The target is an acyl carrier protein from Streptomyces.

Target sequence: MVEKSADVLTPGPDGSAITPRAQPGPAAAAVERELAAVLADVVHTEHVPPDSHFFTDLGANSLVMAQFCARVRKRADLPSVSMKDIYRHPTIRDLAAALADASPAGTAT

Starting binder sequence: SDEIEEIIEELIDALEEMLDELSREEVFEIIDLVQRLARRLSRRRRRRIYRRLNRILDRFQRRINNN

The two are predicted to dock like this:
């Protein structure tokens, strides 16, 4: 059971900027896995494929995705996600990549 | 109810910032969703939500009203 991947070390967008942005690839993969796990819980499924489109493939709606954003915000080990991010990056893979590239000033850059 | 307000705020924030980027269908869907969720709030909280929504609807109406 993967309960605390990346629990460590990515302090963060909430104003504790200890970890530099040294490796976007591995960090993006960890974020991708955790975001997929949170979304799977929100939509009551065992697995969310990272390439599945939230709205057309997974059948989510804006309510479901707003719930996802709220749940991710409660995770201190994950970057915050807004509905703007959801509409612009409508798969877990695209979302995780975008979050890794645009790291908030509170993270590293 | 706290989660409901957070959801409403996320939806309104997205609507406000992305009005030009969202399709008309998405805008109407978000507006309808906010109204449905707001019915679950107290009257005072619902009025606050509707004030924000009305400002956005005013902007949106102007954009589609070039008739």

All structures and binding changes here are computed predictions, not laboratory observations.

E26, in the binder's second helix, has no lasting contact with the target. Could E26I cost the binder some of its grip? No, the predicted grip tightens greatly. I26 settles against the target's Y87, probably because a branched hydrocarbon suits an aromatic ring better than a carboxylate does. Elsewhere, the binder's E29 gains a hydrogen bond to the target's S62, and its E10 reaches the target's S82. This design becomes the current lead.

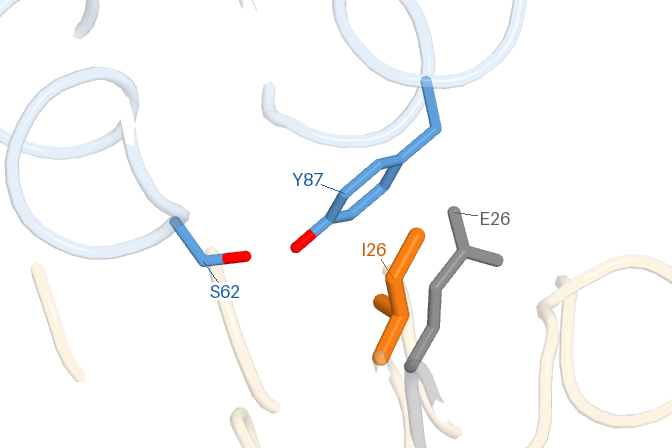
E26I is shown near the target's S62 and Y87, with the old side chain gray, the new one orange and target residues blue. The close-ups each come from a single predicted structure, whose polar contacts are dashed; the description keeps to bonds found in a majority of the models.

E17, in the binder's first helix, lies against the target's K84 and forms a salt bridge with it. What's the binding verdict on E17K? Unfavorable: weaker binding is predicted. K17 still touches K84, but the salt bridge is gone, and the two positive charges probably repel each other. The current lead keeps E17.

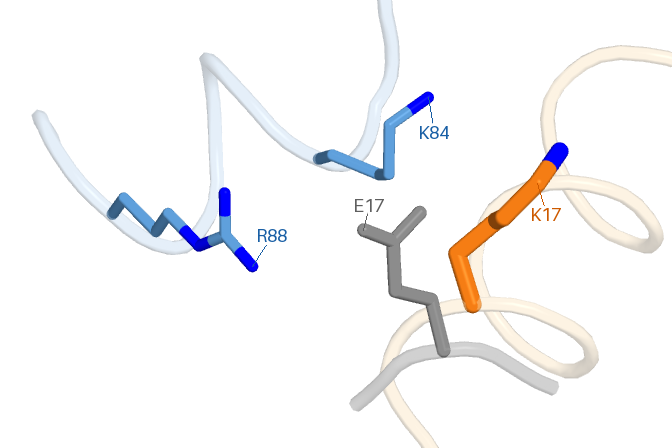
E17K is shown with the target's K84 and R88.

Next door, the binder's M18 rests against the target's K84, Y87 and R88. May I ask whether M18N is bad news for binding? Yes, the prediction is very bad news, and the change is dropped. No reliable bound arrangement emerges, so new contacts cannot be described. Short, polar asparagine is probably a poor substitute for a flexible methionine that can cover a ring and the hydrocarbon stems of lysine and arginine.

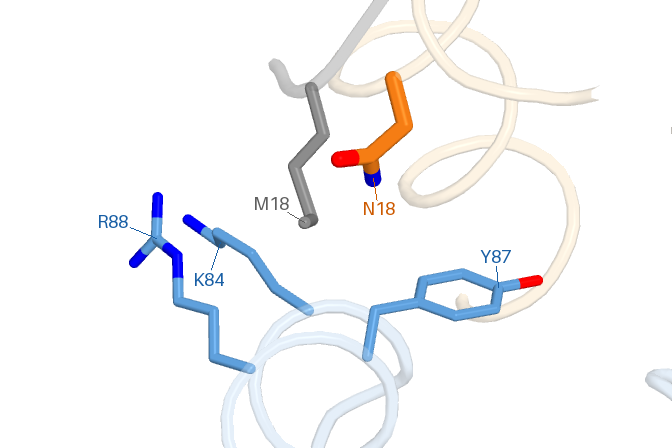
M18N is shown with the target's K84, Y87 and R88.

L33, in the binder's second helix, touches the target's S62 and L63. Might the L33R variant be expected to bind more poorly? Yes, poorer binding is expected. R33 keeps the contact with L63 but loses S62. A long, charged side chain likely fits this partly greasy spot less well than a compact nonpolar one, and L33 stays.

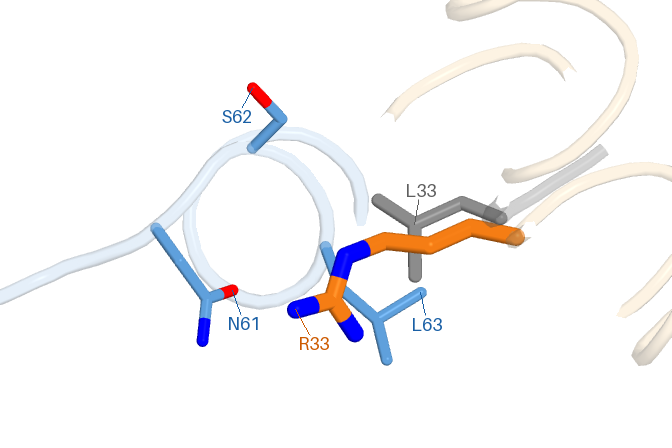
L33R is shown with the target's N61, S62 and L63.

The binder's I26 leans on the target's Y87. Does I26A give better affinity than the current lead has? No, predicted affinity is much poorer. A26 makes no stable contact, and the binder's E10, L11 and M18 also lose some of their packing. Neither alanine nor the original glutamate engages Y87, which suggests that this position needs nonpolar bulk as well as freedom from charge. I26 is retained.

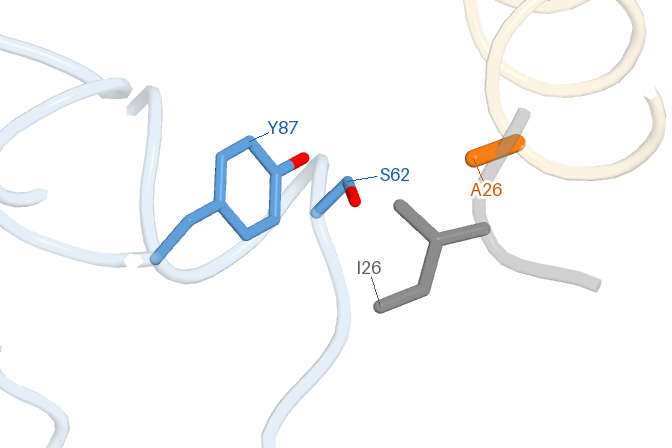
I26A is shown with the target's S62 and Y87.

E29, in the binder's second helix, sits against the target's S62 and hydrogen-bonds to it. Could E29N loosen the binder's hold? Yes, the modelled hold loosens sharply, so the change is discarded. N29 has no persistent contact with the target, and the binder's E10 comes away from the target's S82. Asparagine can form hydrogen bonds, but it is shorter than glutamate and uncharged, and either difference could matter.

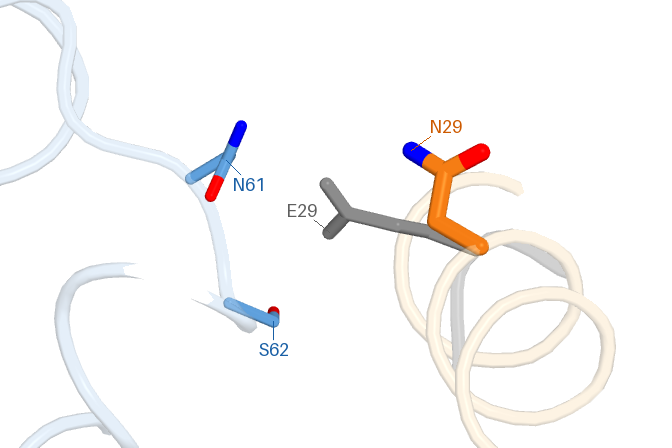
E29N is shown with the target's N61 and S62.

The next step removes the side chain of E29, the binder's hydrogen-bond partner for the target's S62. What's the verdict on E29G? Strongly unfavorable: much weaker binding is predicted. G29 does not engage the target, and the binder's I26 loses the target's Y87. Glycine has no side chain to offer S62 and may also destabilize the helix. The current lead is unchanged.

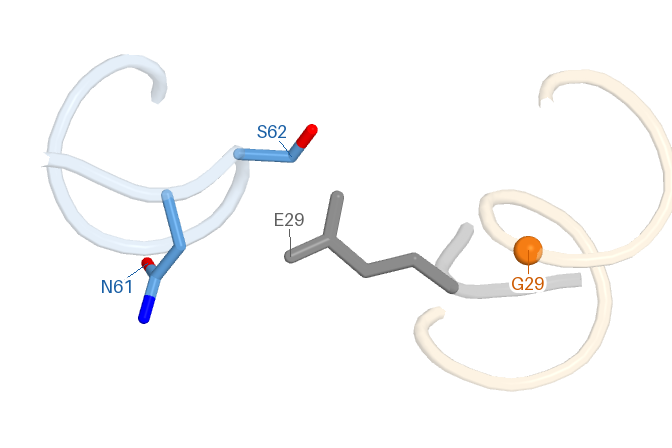
E29G is shown with the target's N61 and S62.

The binder's I30, in the same helix, also contacts the target's Y87. Is I30R bad news for binding? Yes, the computed binding is far weaker, and I30 stays. The variant cannot be placed on the target with confidence. One plausible reason is that arginine brings a large, charged group into the nonpolar cluster that the binder forms around Y87.

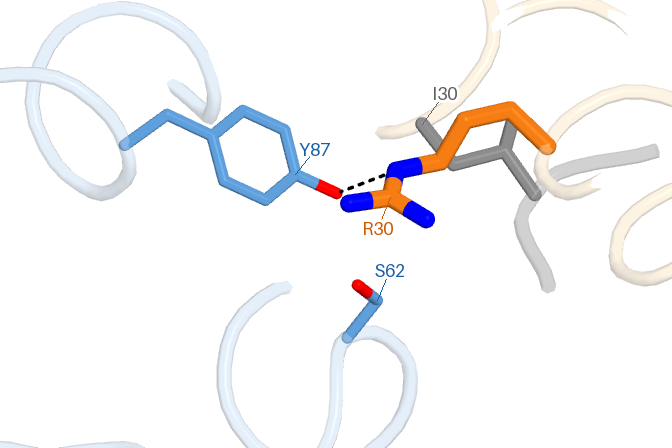
I30R is shown with the target's S62 and Y87.

Back at the binder's E29, which hydrogen-bonds to the target's S62, glutamine offers nearly the same shape without the charge. Might E29Q be expected to bind more poorly? Yes, much poorer binding is expected. Q29 fails to hold on to S62 despite matching glutamate's length. This points to the carboxylate itself, a stronger hydrogen-bond acceptor than an amide, as the important feature. E29 remains.

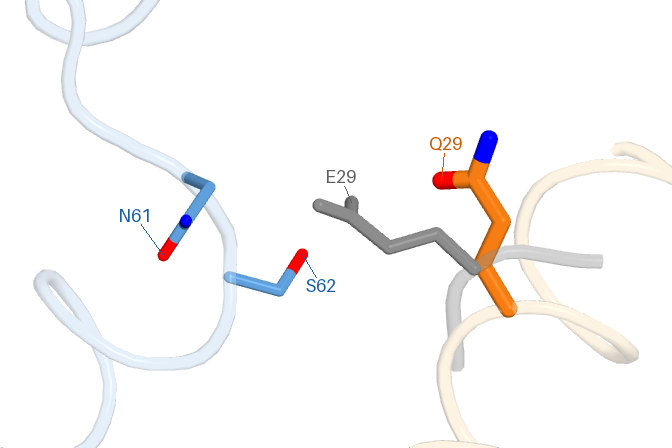
E29Q is shown with the target's N61 and S62.

I7, in the binder's first helix, fits against the target's L63, A66 and Q67. Does I7T improve on the affinity of the current lead? No, predicted affinity is poorer. T7 only grazes L63 and A66. Threonine is branched like isoleucine but smaller and more polar, so it probably covers this largely nonpolar surface less well. The change is set aside.

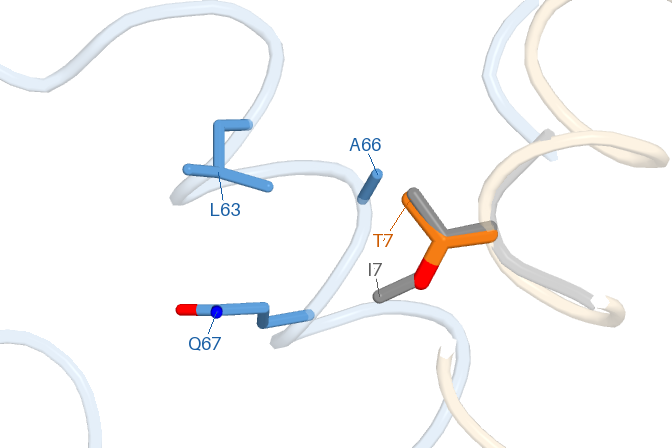
I7T is shown with the target's L63, A66 and Q67.

This step returns to the binder's E17 and its salt bridge with the target's K84. Could E17Q cost the binder some grip? No, the predicted grip stays about as before. Q17 still lies against K84 and replaces the salt bridge with a hydrogen bond. Taken with E17K, this suggests that a negative charge is optional here while a positive one is unwelcome. With no clear gain, the current lead keeps E17.

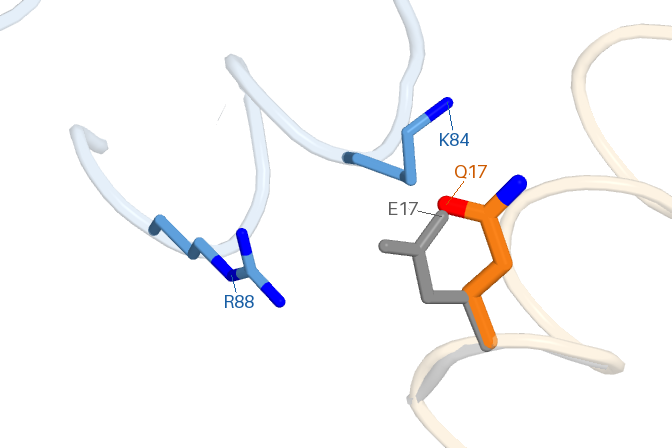
E17Q is shown with the target's K84 and R88.

Histidine would put a ring where the binder's E29 hydrogen-bonds to the target's S62. What's the binding verdict on E29H? Very unfavorable: the prediction is for much weaker binding, and the change is not kept. No trustworthy bound structure is available to explain why. Like asparagine, glycine and glutamine, however, histidine lacks the carboxylate that this site appears to favor.

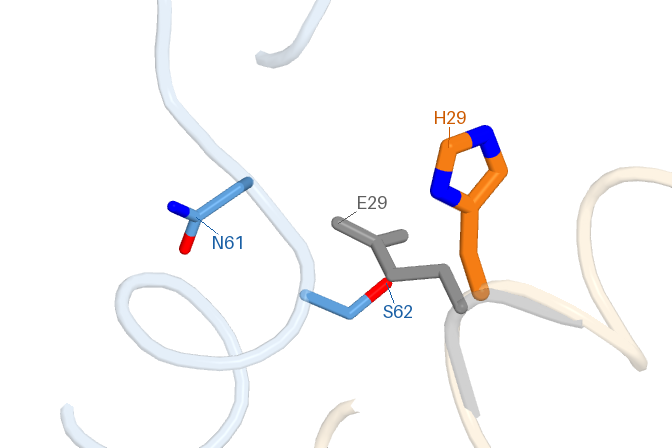
E29H is shown with the target's N61 and S62.

E10, in the binder's first helix, forms a salt bridge with the target's R73, touches S82 and M83, and hydrogen-bonds to the M83 backbone. Would E10V be bad news for binding? No, it is predicted to be good news. V10 nestles among the target's A66, C69, A70 and M83, a nonpolar patch that likely suits valine better than glutamate.

The surrounding contacts shift too. The binder's D13 takes over the salt bridge to R73, its E3 hydrogen-bonds to the target's Q67, and its E6 meets the target's K74. Meanwhile, its L11, A14 and E17 lose packing against the target's M83, Y87 and K84, respectively. The design with E26I + E10V becomes the current lead.

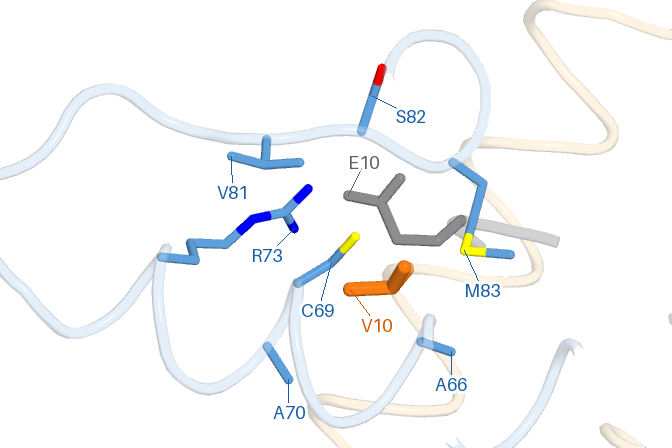
E10V is shown with the target's A66, C69, A70, R73, V81, S82 and M83.

The binder's E17 now only brushes the target's S82 and K84. Might the E17D variant be expected to bind more poorly? No, binding should be similar. D17 keeps the negative charge and makes just a glancing contact with K84. Shortening a side chain that is already so loosely engaged probably costs little. The change is not adopted.

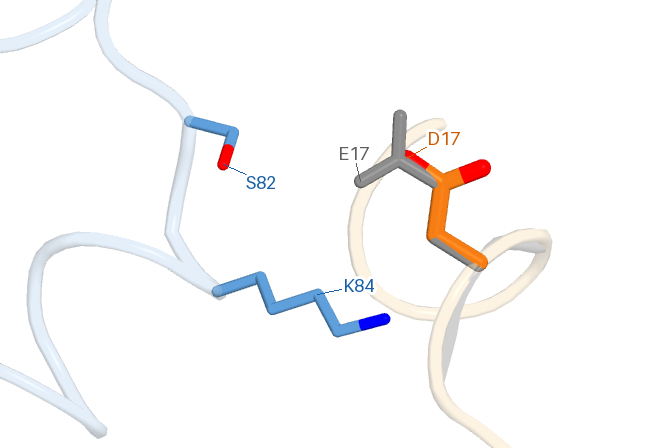
E17D is shown with the target's S82 and K84.

E6, early in the binder's first helix, lies against the target's K74 in a salt bridge. Does E6A give better affinity than the current lead has? No, predicted affinity is about equal. A6 gives up K74 and skims the target's A70, while the binder's E17 regains contact with the target's K84. The lost bridge may be worth little because water competes for exposed charges, or the regained contact may offset it. E6 stays.

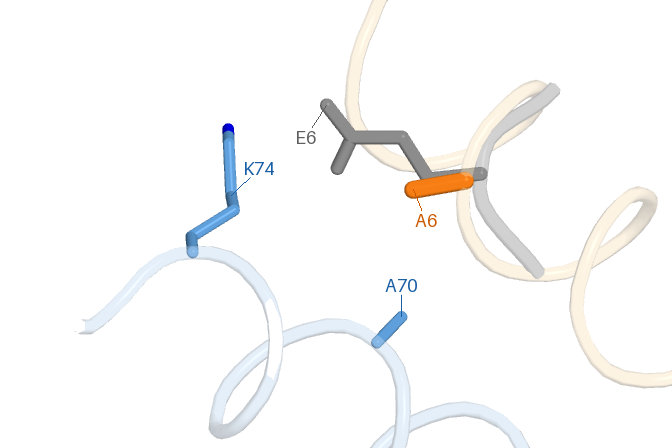
E6A is shown with the target's A70 and K74.

The binder's L33 still rests against the target's S62 and L63. Could L33I weaken the grip? No, the modelled grip tightens. I33 touches the same residues, and the binder's E3 loses its hydrogen bond to the target's Q67, so the contacts do not explain the gain. Isoleucine branches closer to the backbone and may simply fit more snugly. The current lead now carries E26I + E10V + L33I.

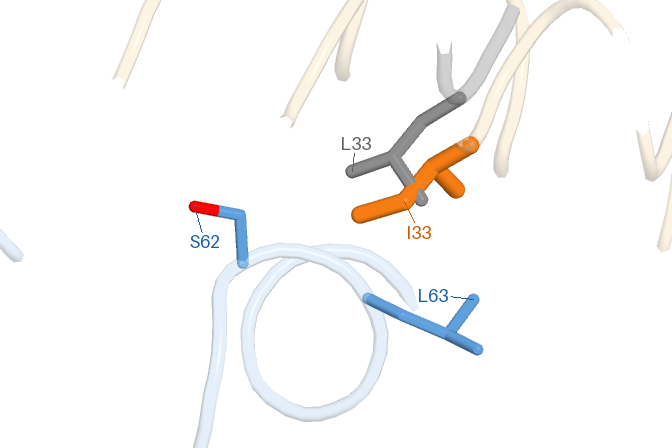
L33I is shown with the target's S62 and L63.

L11, in the binder's first helix, contacts the target's S62 and A66. What's the binding verdict on L11M? Unfavorable: weaker binding is predicted, and L11 is kept. M11 has the same partners, and the binder's V10 even adds a contact with the target's R73, so the contacts leave the loss unexplained. Methionine's greater flexibility may make it costlier to hold in place.

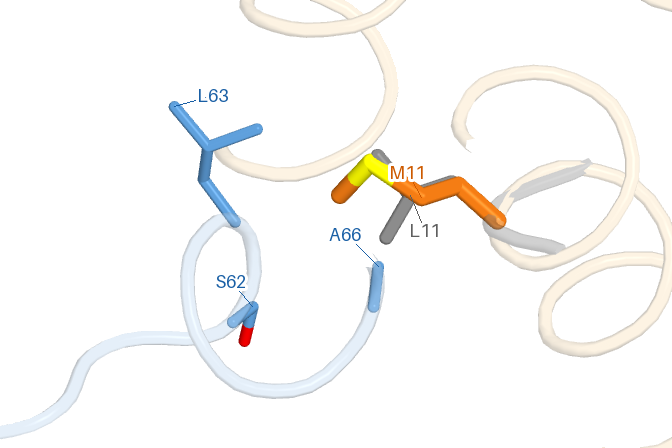
L11M is shown with the target's S62, L63 and A66.

The best design overall carries E26I + E10V + L33I. It is predicted to bind far better than the starting design, with a confidently modelled interface.

Final binder sequence: SDEIEEIIEVLIDALEEMLDELSREIVFEIIDIVQRLARRLSRRRRRRIYRRLNRILDRFQRRINNN

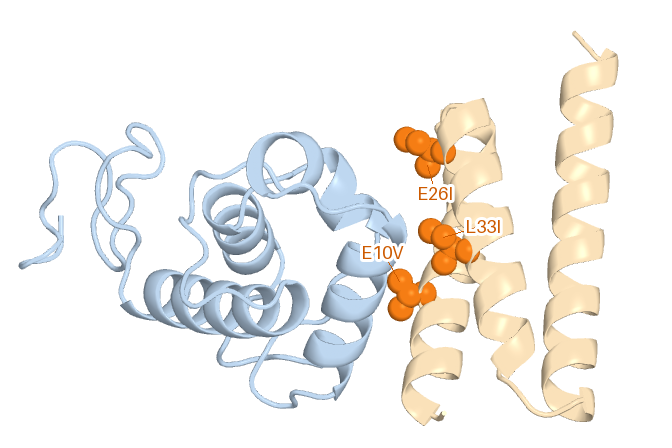
The final complex is shown with the target pale blue, the binder pale orange and the side chains that differ from the start as orange spheres.

For this target, the predictions favor a nonpolar core built from branched side chains. The binder's V10 covers the target's A66, C69, A70 and M83, while its I7, L11 and I33 lie along the target helix from S62 to Q67. Threonine at 7, methionine at 11 and arginine at 33 are all disfavored.

Around the target's Y87, the predictions favor sizeable hydrophobic residues. The binder's M18 and L22 touch it in the final model. I26 and I30 touch it in earlier models and are worth keeping, although neither shows a steady contact in the final one. Avoid asparagine at 18, alanine or glutamate at 26, and arginine at 30.

The polar contact that appears to matter most joins the binder's E29 to the target's S62, since every replacement tried greatly weakens predicted binding. The binder's E3, E6 and D13 pair with the target's R71, K74 and R73, respectively, but of these only E6 is tested, and it seems dispensable. Binder position 17 tolerates an acid or a neutral amide, while the predictions argue against a lysine there, facing the target's K84.